Biochemist: Which surface of the target does this nanobody cover? The target is an HNH domain-containing protein from Segatella copri, possibly just one domain of it.

Target sequence: MGNSIKVNQKELISLWNKAKKVEGKPPAIWRKDIAGAWIRYDQYGKRTPYGWEVSYIRPLSKGGNRDFDNLQLLHWRNNKYKGEDYPVCRTCVSSDGNVNIEKIRIWQIE

Starting nanobody: QVQLVESGGGLVQAEGSLRLSCLVSGDIFTLAVLGWYRQAPGKQREFVARIGVYGRTKYADSVRGRFTISKDNSKKTLYLQMGSLQPEDTAVYYCRLNSESVYWGQGTQVTVSS

In silico complex, binder last:
Amino acid sequence: MGNSIKVNQKELISLWNKAKKVEGKPPAIWRKDIAGAWIRYDQYGKRTPYGWEVSYIRPLSKGGNRDFDNLQLLHWRNNKYKGEDYPVCRTCVSSDGNVNIEKIRIWQIE
Amino acid sequence: QVQLVESGGGLVQAEGSLRLSCLVSGDIFTLAVLGWYRQAPGKQREFVARIGVYGRTKYADSVRGRFTISKDNSKKTLYLQMGSLQPEDTAVYYCRLNSESVYWGQGTQVTVSS
């Protein structure tokens, strides 16, 4: 919750282009976040099955900044699960084929 | 099973260039901190460069400005572009993957002749 931010439409499109494309899916509609969770463009800011948020890679509380390079897209559940964790990150949603699944992922950001 | 396979080493004259590659098998590549280390005969293995999950890079002072680390997530491949090579760069170069566990490649020899 505390790690999400609102951005204007121009910034949103630029950030969407950072997310992982999936072969065979329209990239203007479908992407995956870094943990592998499916996100849908029109579900921005919504807590729905494919909802997503803009998040800080390095939280402000941990010395992060507001620059574009410190912004990412996360499925809303992954953003909530990550919270303000840094430099070790945990998420709870990934995917198997076309379906989001519950899967804990843990990794070192830096 | 996670496996790391280095390639691109060889013999090169001083001031020359080489590009090392590390192909990673397995699905953990994109959620890993990736790096290059090197070990000269009789010396401890030392850090050369690393690239984080989100693409931030760090270099040892001895290689800054001469070496460039990069990766291609779609090819699951880590690269090290080495320029302005000097005899002191002679070493076995190892690929390292750090995620939930640490994995090492078997290494590729780089030899820089004067």

Structural biologist: It covers a strand near the target's C-terminus and the neighbouring loops. Numbering each chain sequentially, binder L31 and V33 in CDR1 lie against target I34, R105, W107, Q108 and E110. In CDR2, V53 and Y54 meet hydrophobic target residues, and R56 forms a salt bridge with target E110. All structures and rankings here are computed, and none reflects a measured affinity.

Biochemist: The starting design is the current lead. What does V53→I do?

Structural biologist: It ranks lower. Valine rests against target I34 and W107 while hydrogen-bonding, backbone to backbone, with target I109. The variant cannot be placed reliably; perhaps the extra carbon crowds that pairing.

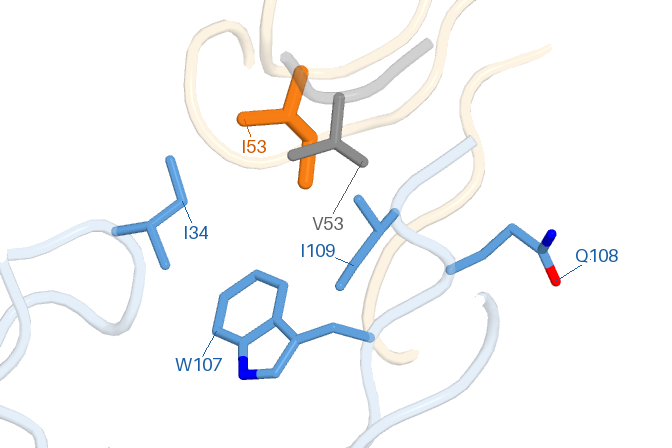
V53→I near target I34, W107 and I109, with the old side chain gray, the new one orange and target residues blue. These views use one predicted model apiece and draw its polar contacts as dashes; the text follows the consensus of the predictions, so the two can differ.

Biochemist: And Y54→M?

Structural biologist: Lower, with an uncertain docking. Tyrosine contacts target I34, I57 and I109 and hydrogen-bonds to target Q72. Methionine keeps the hydrophobicity, but probably replaces neither the flat ring nor its polar group.

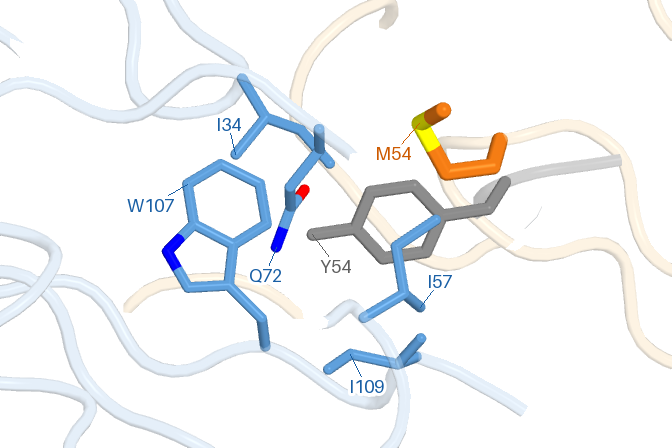
Y54→M near target I34, I57 and Q72.

Biochemist: What about L31→M with V53→N?

Structural biologist: This variant ranks higher and becomes the current lead. M31 keeps target R105 and W107 but leaves I34. N53 trades valine's backbone pairing for hydrogen bonds to the backbone of target Q108 and E110. Binder R50 takes over the E110 salt bridge from R56. Neither mutation can be credited alone.

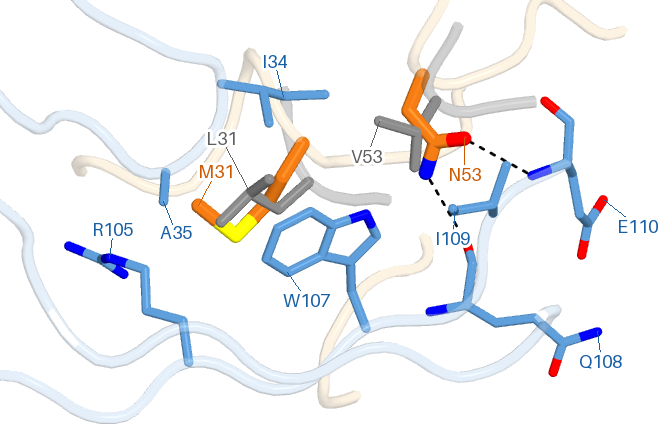
L31→M and V53→N near target R105, W107, Q108 and E110.

Biochemist: How does M31→F fare?

Structural biologist: It ranks lower and has no dependable placement. Flexible methionine may fit against target R105 and W107 in a way a rigid ring cannot.

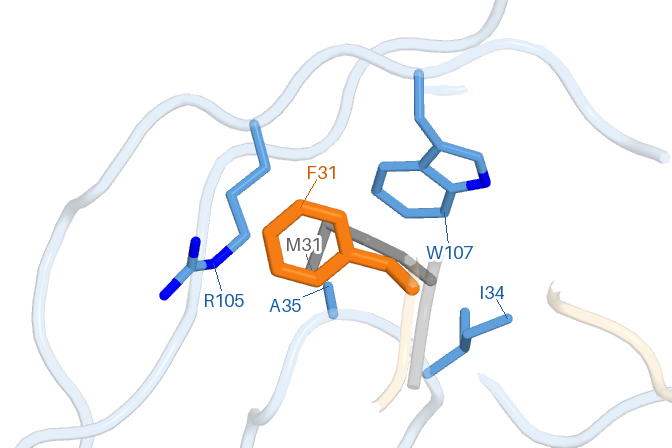
M31→F near target R105 and W107.

Biochemist: R50→I together with Y54→R?

Structural biologist: Far lower. Isoleucine cannot keep the salt bridge to target E110, and arginine brings charge among the target isoleucines around Y54. Either could hurt, but the modelled complex is too uncertain to tell.

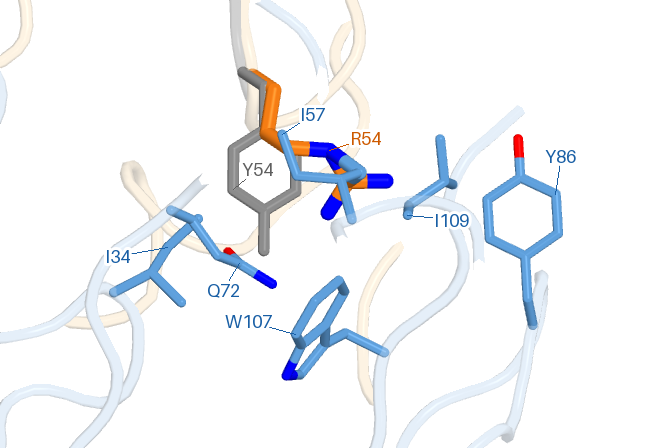
Y54→R near target I34, I57 and I109.

Biochemist: M31→F, A32→S and Y54→H?

Structural biologist: They rank far lower, without a trustworthy pose. F31 is already unfavourable alone. A32 has no consistent target partner, and the effects of serine and histidine cannot be separated.

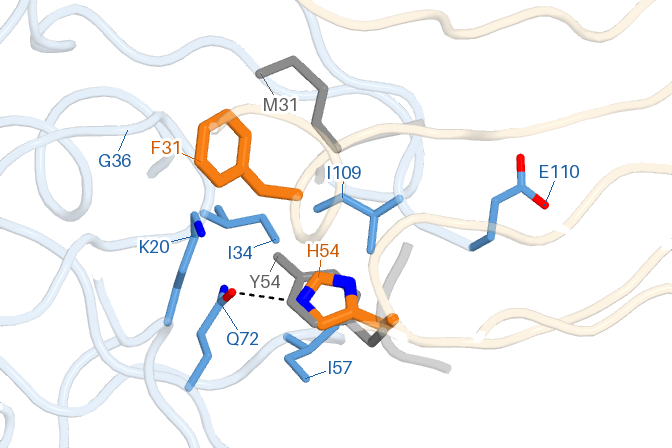
M31→F and Y54→H near target I34, I57 and Q72.

Biochemist: Suppose A32→S and Y54→H come with V33→L.

Structural biologist: That also ranks far lower. V33 lies against target E110 in the current lead, but the variant's position is unresolved, so contacts cannot explain the drop.

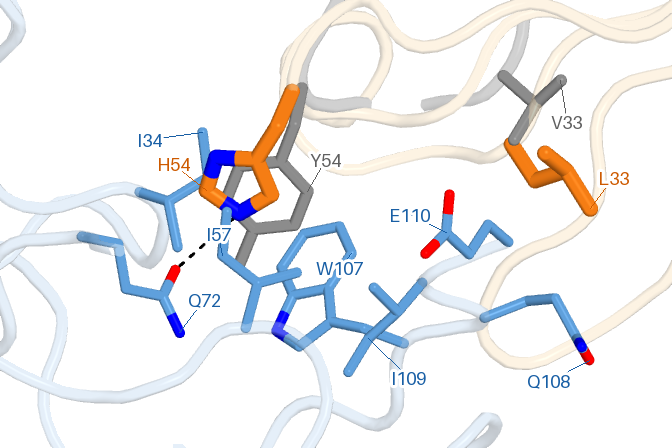
V33→L and Y54→H near target Q72, Q108 and E110.

Biochemist: And V33→L, N53→V and Y54→H?

Structural biologist: This combination ranks higher and is now the current lead. L33 reaches target Q108 as well as E110. V53 regains target I34 and the backbone pairing with I109. H54 gives up target I109 but keeps I34, I57 and the Q72 hydrogen bond. Binder R50 loses its salt bridge, while R56 engages target I57, N70 and E110.

The previous variant also carries L33 and H54, so its drop presumably involves S32, N53 or their interplay with those residues.

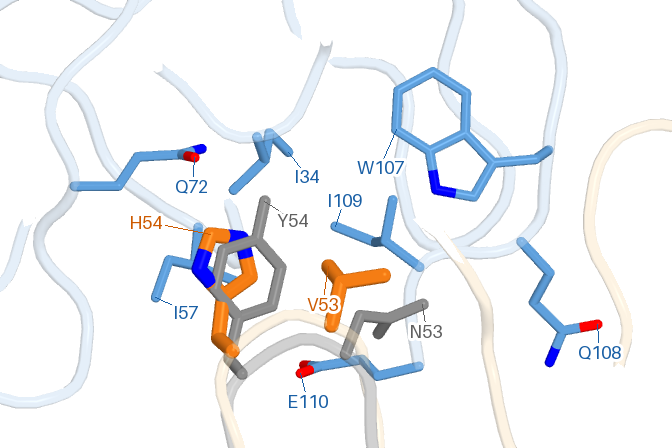
N53→V and Y54→H near target I34, Q72 and I109.

Biochemist: What happens with R50→Y, G52→Y and R56→P?

Structural biologist: The ranking falls far lower, and no clear pose emerges. R50 and G52 only graze the target, so rings there may lack room. Proline removes R56's salt bridge and hydrogen bond and could distort CDR2.

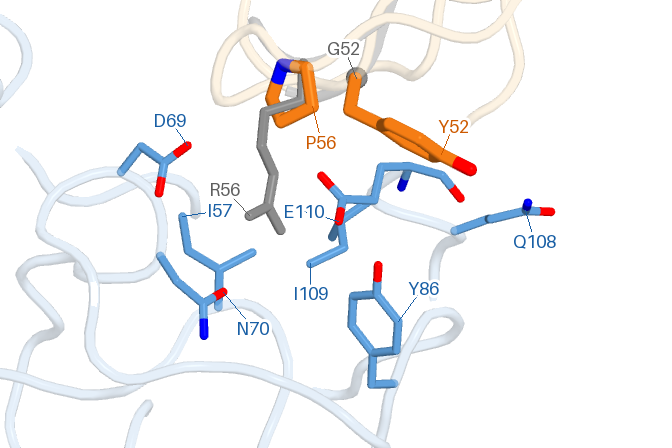
G52→Y and R56→P, overlaid on the earlier pose, near target N70, I109 and E110.

Biochemist: R50→T with R56→H?

Structural biologist: It ranks about level, so the current lead stays. The binder shifts, T50 makes no lasting contact, and H56 hydrogen-bonds to target E110 and the D69 backbone. Binder H54 loses its bond to target Q72, while M31 and L33 pair with the target Q108 backbone. Gains and losses may cancel.

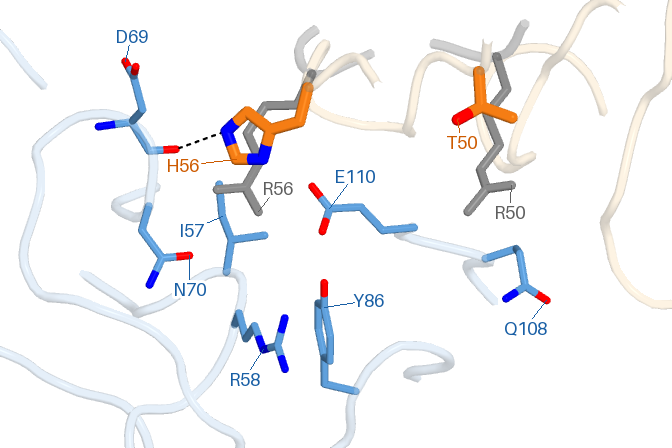
R50→T and R56→H near target D69, N70 and E110.

Biochemist: Next, L33→R.

Structural biologist: It ranks lower. R33 bonds to the backbone of target Q108 and E110, but loses leucine's packing against Q108. The binder moves, and H54 loses its bond to target Q72. The new hydrogen bonds apparently do not compensate.

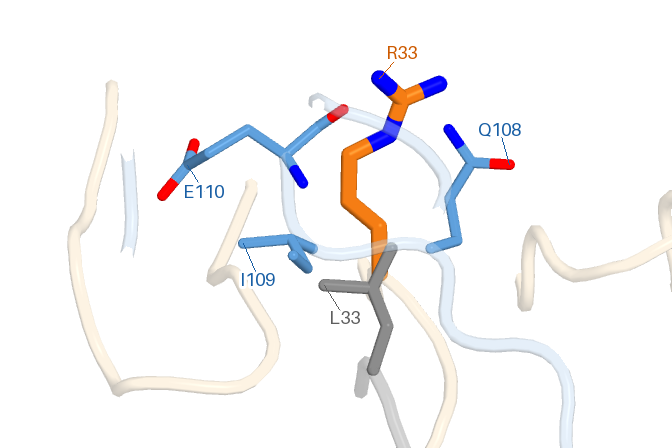
L33→R near target Q108 and E110.

Biochemist: T30→E, G52→W and R56→F?

Structural biologist: Far lower, with no credible docking. The mutations replace T30, which hydrogen-bonds to target K20, and strip position 56 of its polar groups. Tryptophan may also be too bulky at 52, though their separate effects are unknown.

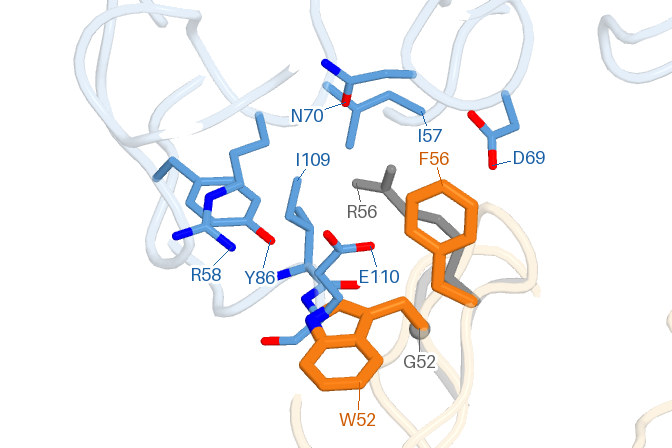
G52→W and R56→F, overlaid on the earlier pose, near target N70, I109 and E110.

Biochemist: What does L33→G do?

Structural biologist: It ranks far lower. Leucine lies against target Q108 and E110, whereas glycine only brushes Q108, and binder R56 also leaves target I57. Polar residues have hydrocarbon stems, and covering these seems to matter. Glycine may loosen the loop too.

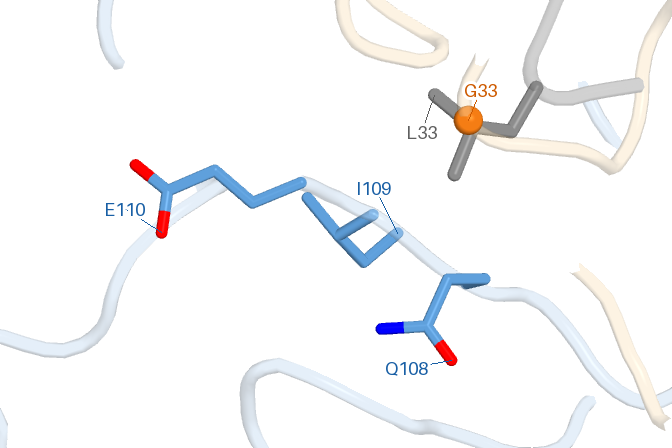
L33→G near target Q108 and E110.

Biochemist: How about T30→G, M31→L and H54→Y?

Structural biologist: This variant ranks far lower and cannot be positioned with confidence. Glycine cannot keep threonine's side-chain bond to target K20. L31 and Y54 both contact the target in the starting design, so the cause may be G30 or the changed surroundings.

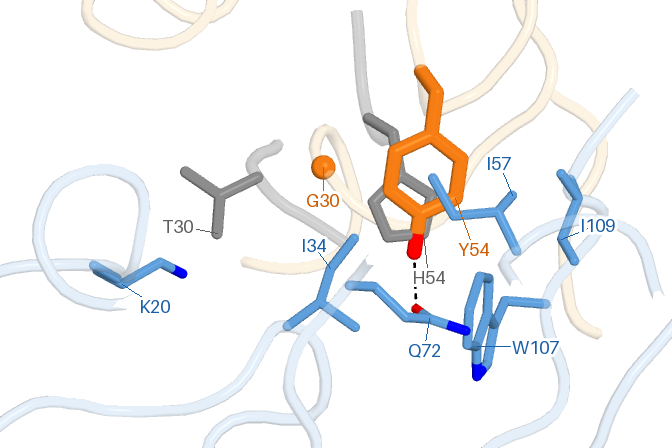
T30→G and H54→Y near target K20, I34 and Q72.

Biochemist: V53→W with E100→Y?

Structural biologist: Far lower, with the pose again in doubt. Tryptophan plausibly overfills valine's place by target I34 and I109, consistent with the isoleucine result. But CDR3 also loses the salt bridge from E100 to target R105.

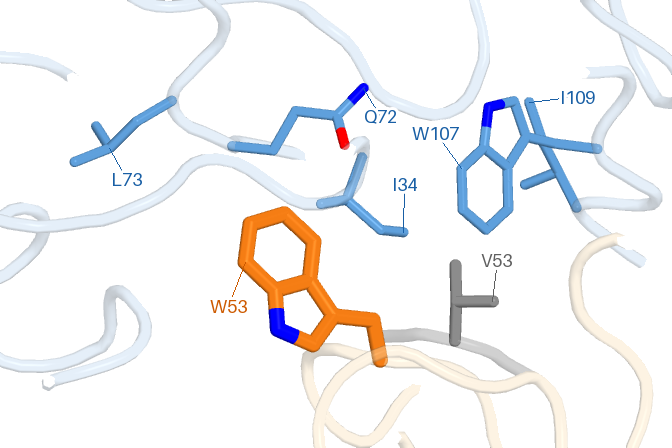
V53→W near target I34, W107 and I109.

Biochemist: And S99→L, in CDR3?

Structural biologist: It ranks far higher and becomes the current lead. Serine scarcely reaches target I106 and W107; leucine nestles against both and against Q108. Binder M31 trades target A35 and a backbone bond to W107 for packing against W107, and both M31 and L33 pair with the target Q108 backbone. The added hydrophobic contact likely drives the gain, which comes even though binder E100 loses its salt bridge.

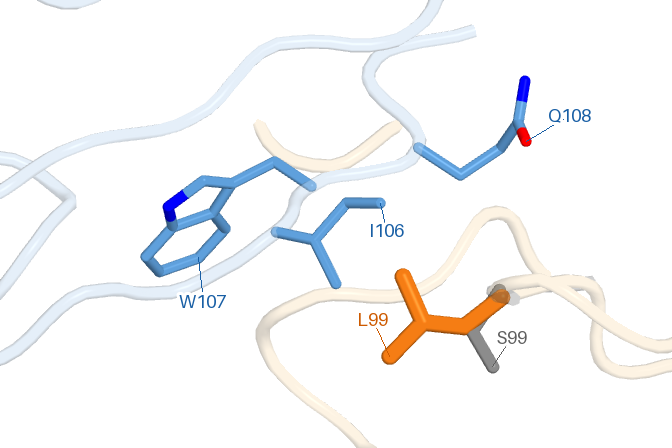
S99→L near target I106, W107 and Q108, with the old binder overlaid on the new pose.

Biochemist: L33→I with R56→Y?

Structural biologist: They rank far lower, leaving no reliable pose. Isoleucine branches close to the backbone and might disturb the pairing with target Q108. Tyrosine cannot reproduce arginine's salt bridge to target E110. Either could be responsible.

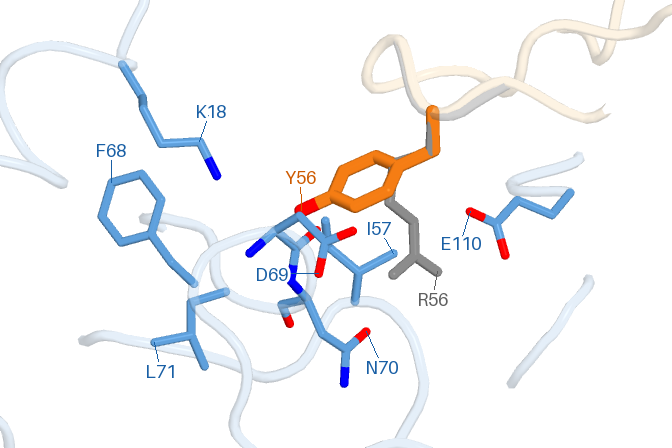
R56→Y, overlaid on the earlier pose, near target D69, N70 and E110.

Biochemist: Which design is best overall?

Structural biologist: The one carrying L31→M, V33→L, Y54→H and S99→L, with valine restored at 53. It ranks far higher than the start, and its interface is confidently predicted.

Final nanobody: QVQLVESGGGLVQAEGSLRLSCLVSGDIFTMALLGWYRQAPGKQREFVARIGVHGRTKYADSVRGRFTISKDNSKKTLYLQMGSLQPEDTAVYYCRLNLESVYWGQGTQVTVSS

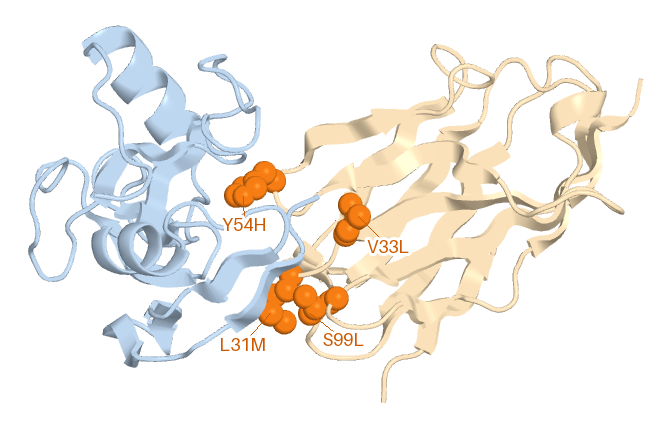
The final complex, with the target pale blue, the binder pale orange and side chains that differ from the start as orange spheres.

Biochemist: So what does this target want from a binder?

Structural biologist: The predictions favor backbone pairing along target Q108 and I109, flanked by nonpolar side chains of moderate size. On the binder, that means flexible methionine at 31 against target R105 and W107, leucine at 33 over Q108 and E110, and compact valine at 53 beside I34. Leucine at 99, covering target I106 to Q108, gives the clearest gain from a single mutation.

Binder position 54 suits a ring that can hydrogen-bond to target Q72, and 56 a hydrogen-bond donor for target E110: arginine, or histidine in the variant with T50.

The predictions disfavor phenylalanine at 31, glycine or arginine at 33, isoleucine at 53 and methionine at 54. Large rings at 52 or 53, and proline, phenylalanine or tyrosine at 56, also look unfavourable, though they appear only alongside other mutations.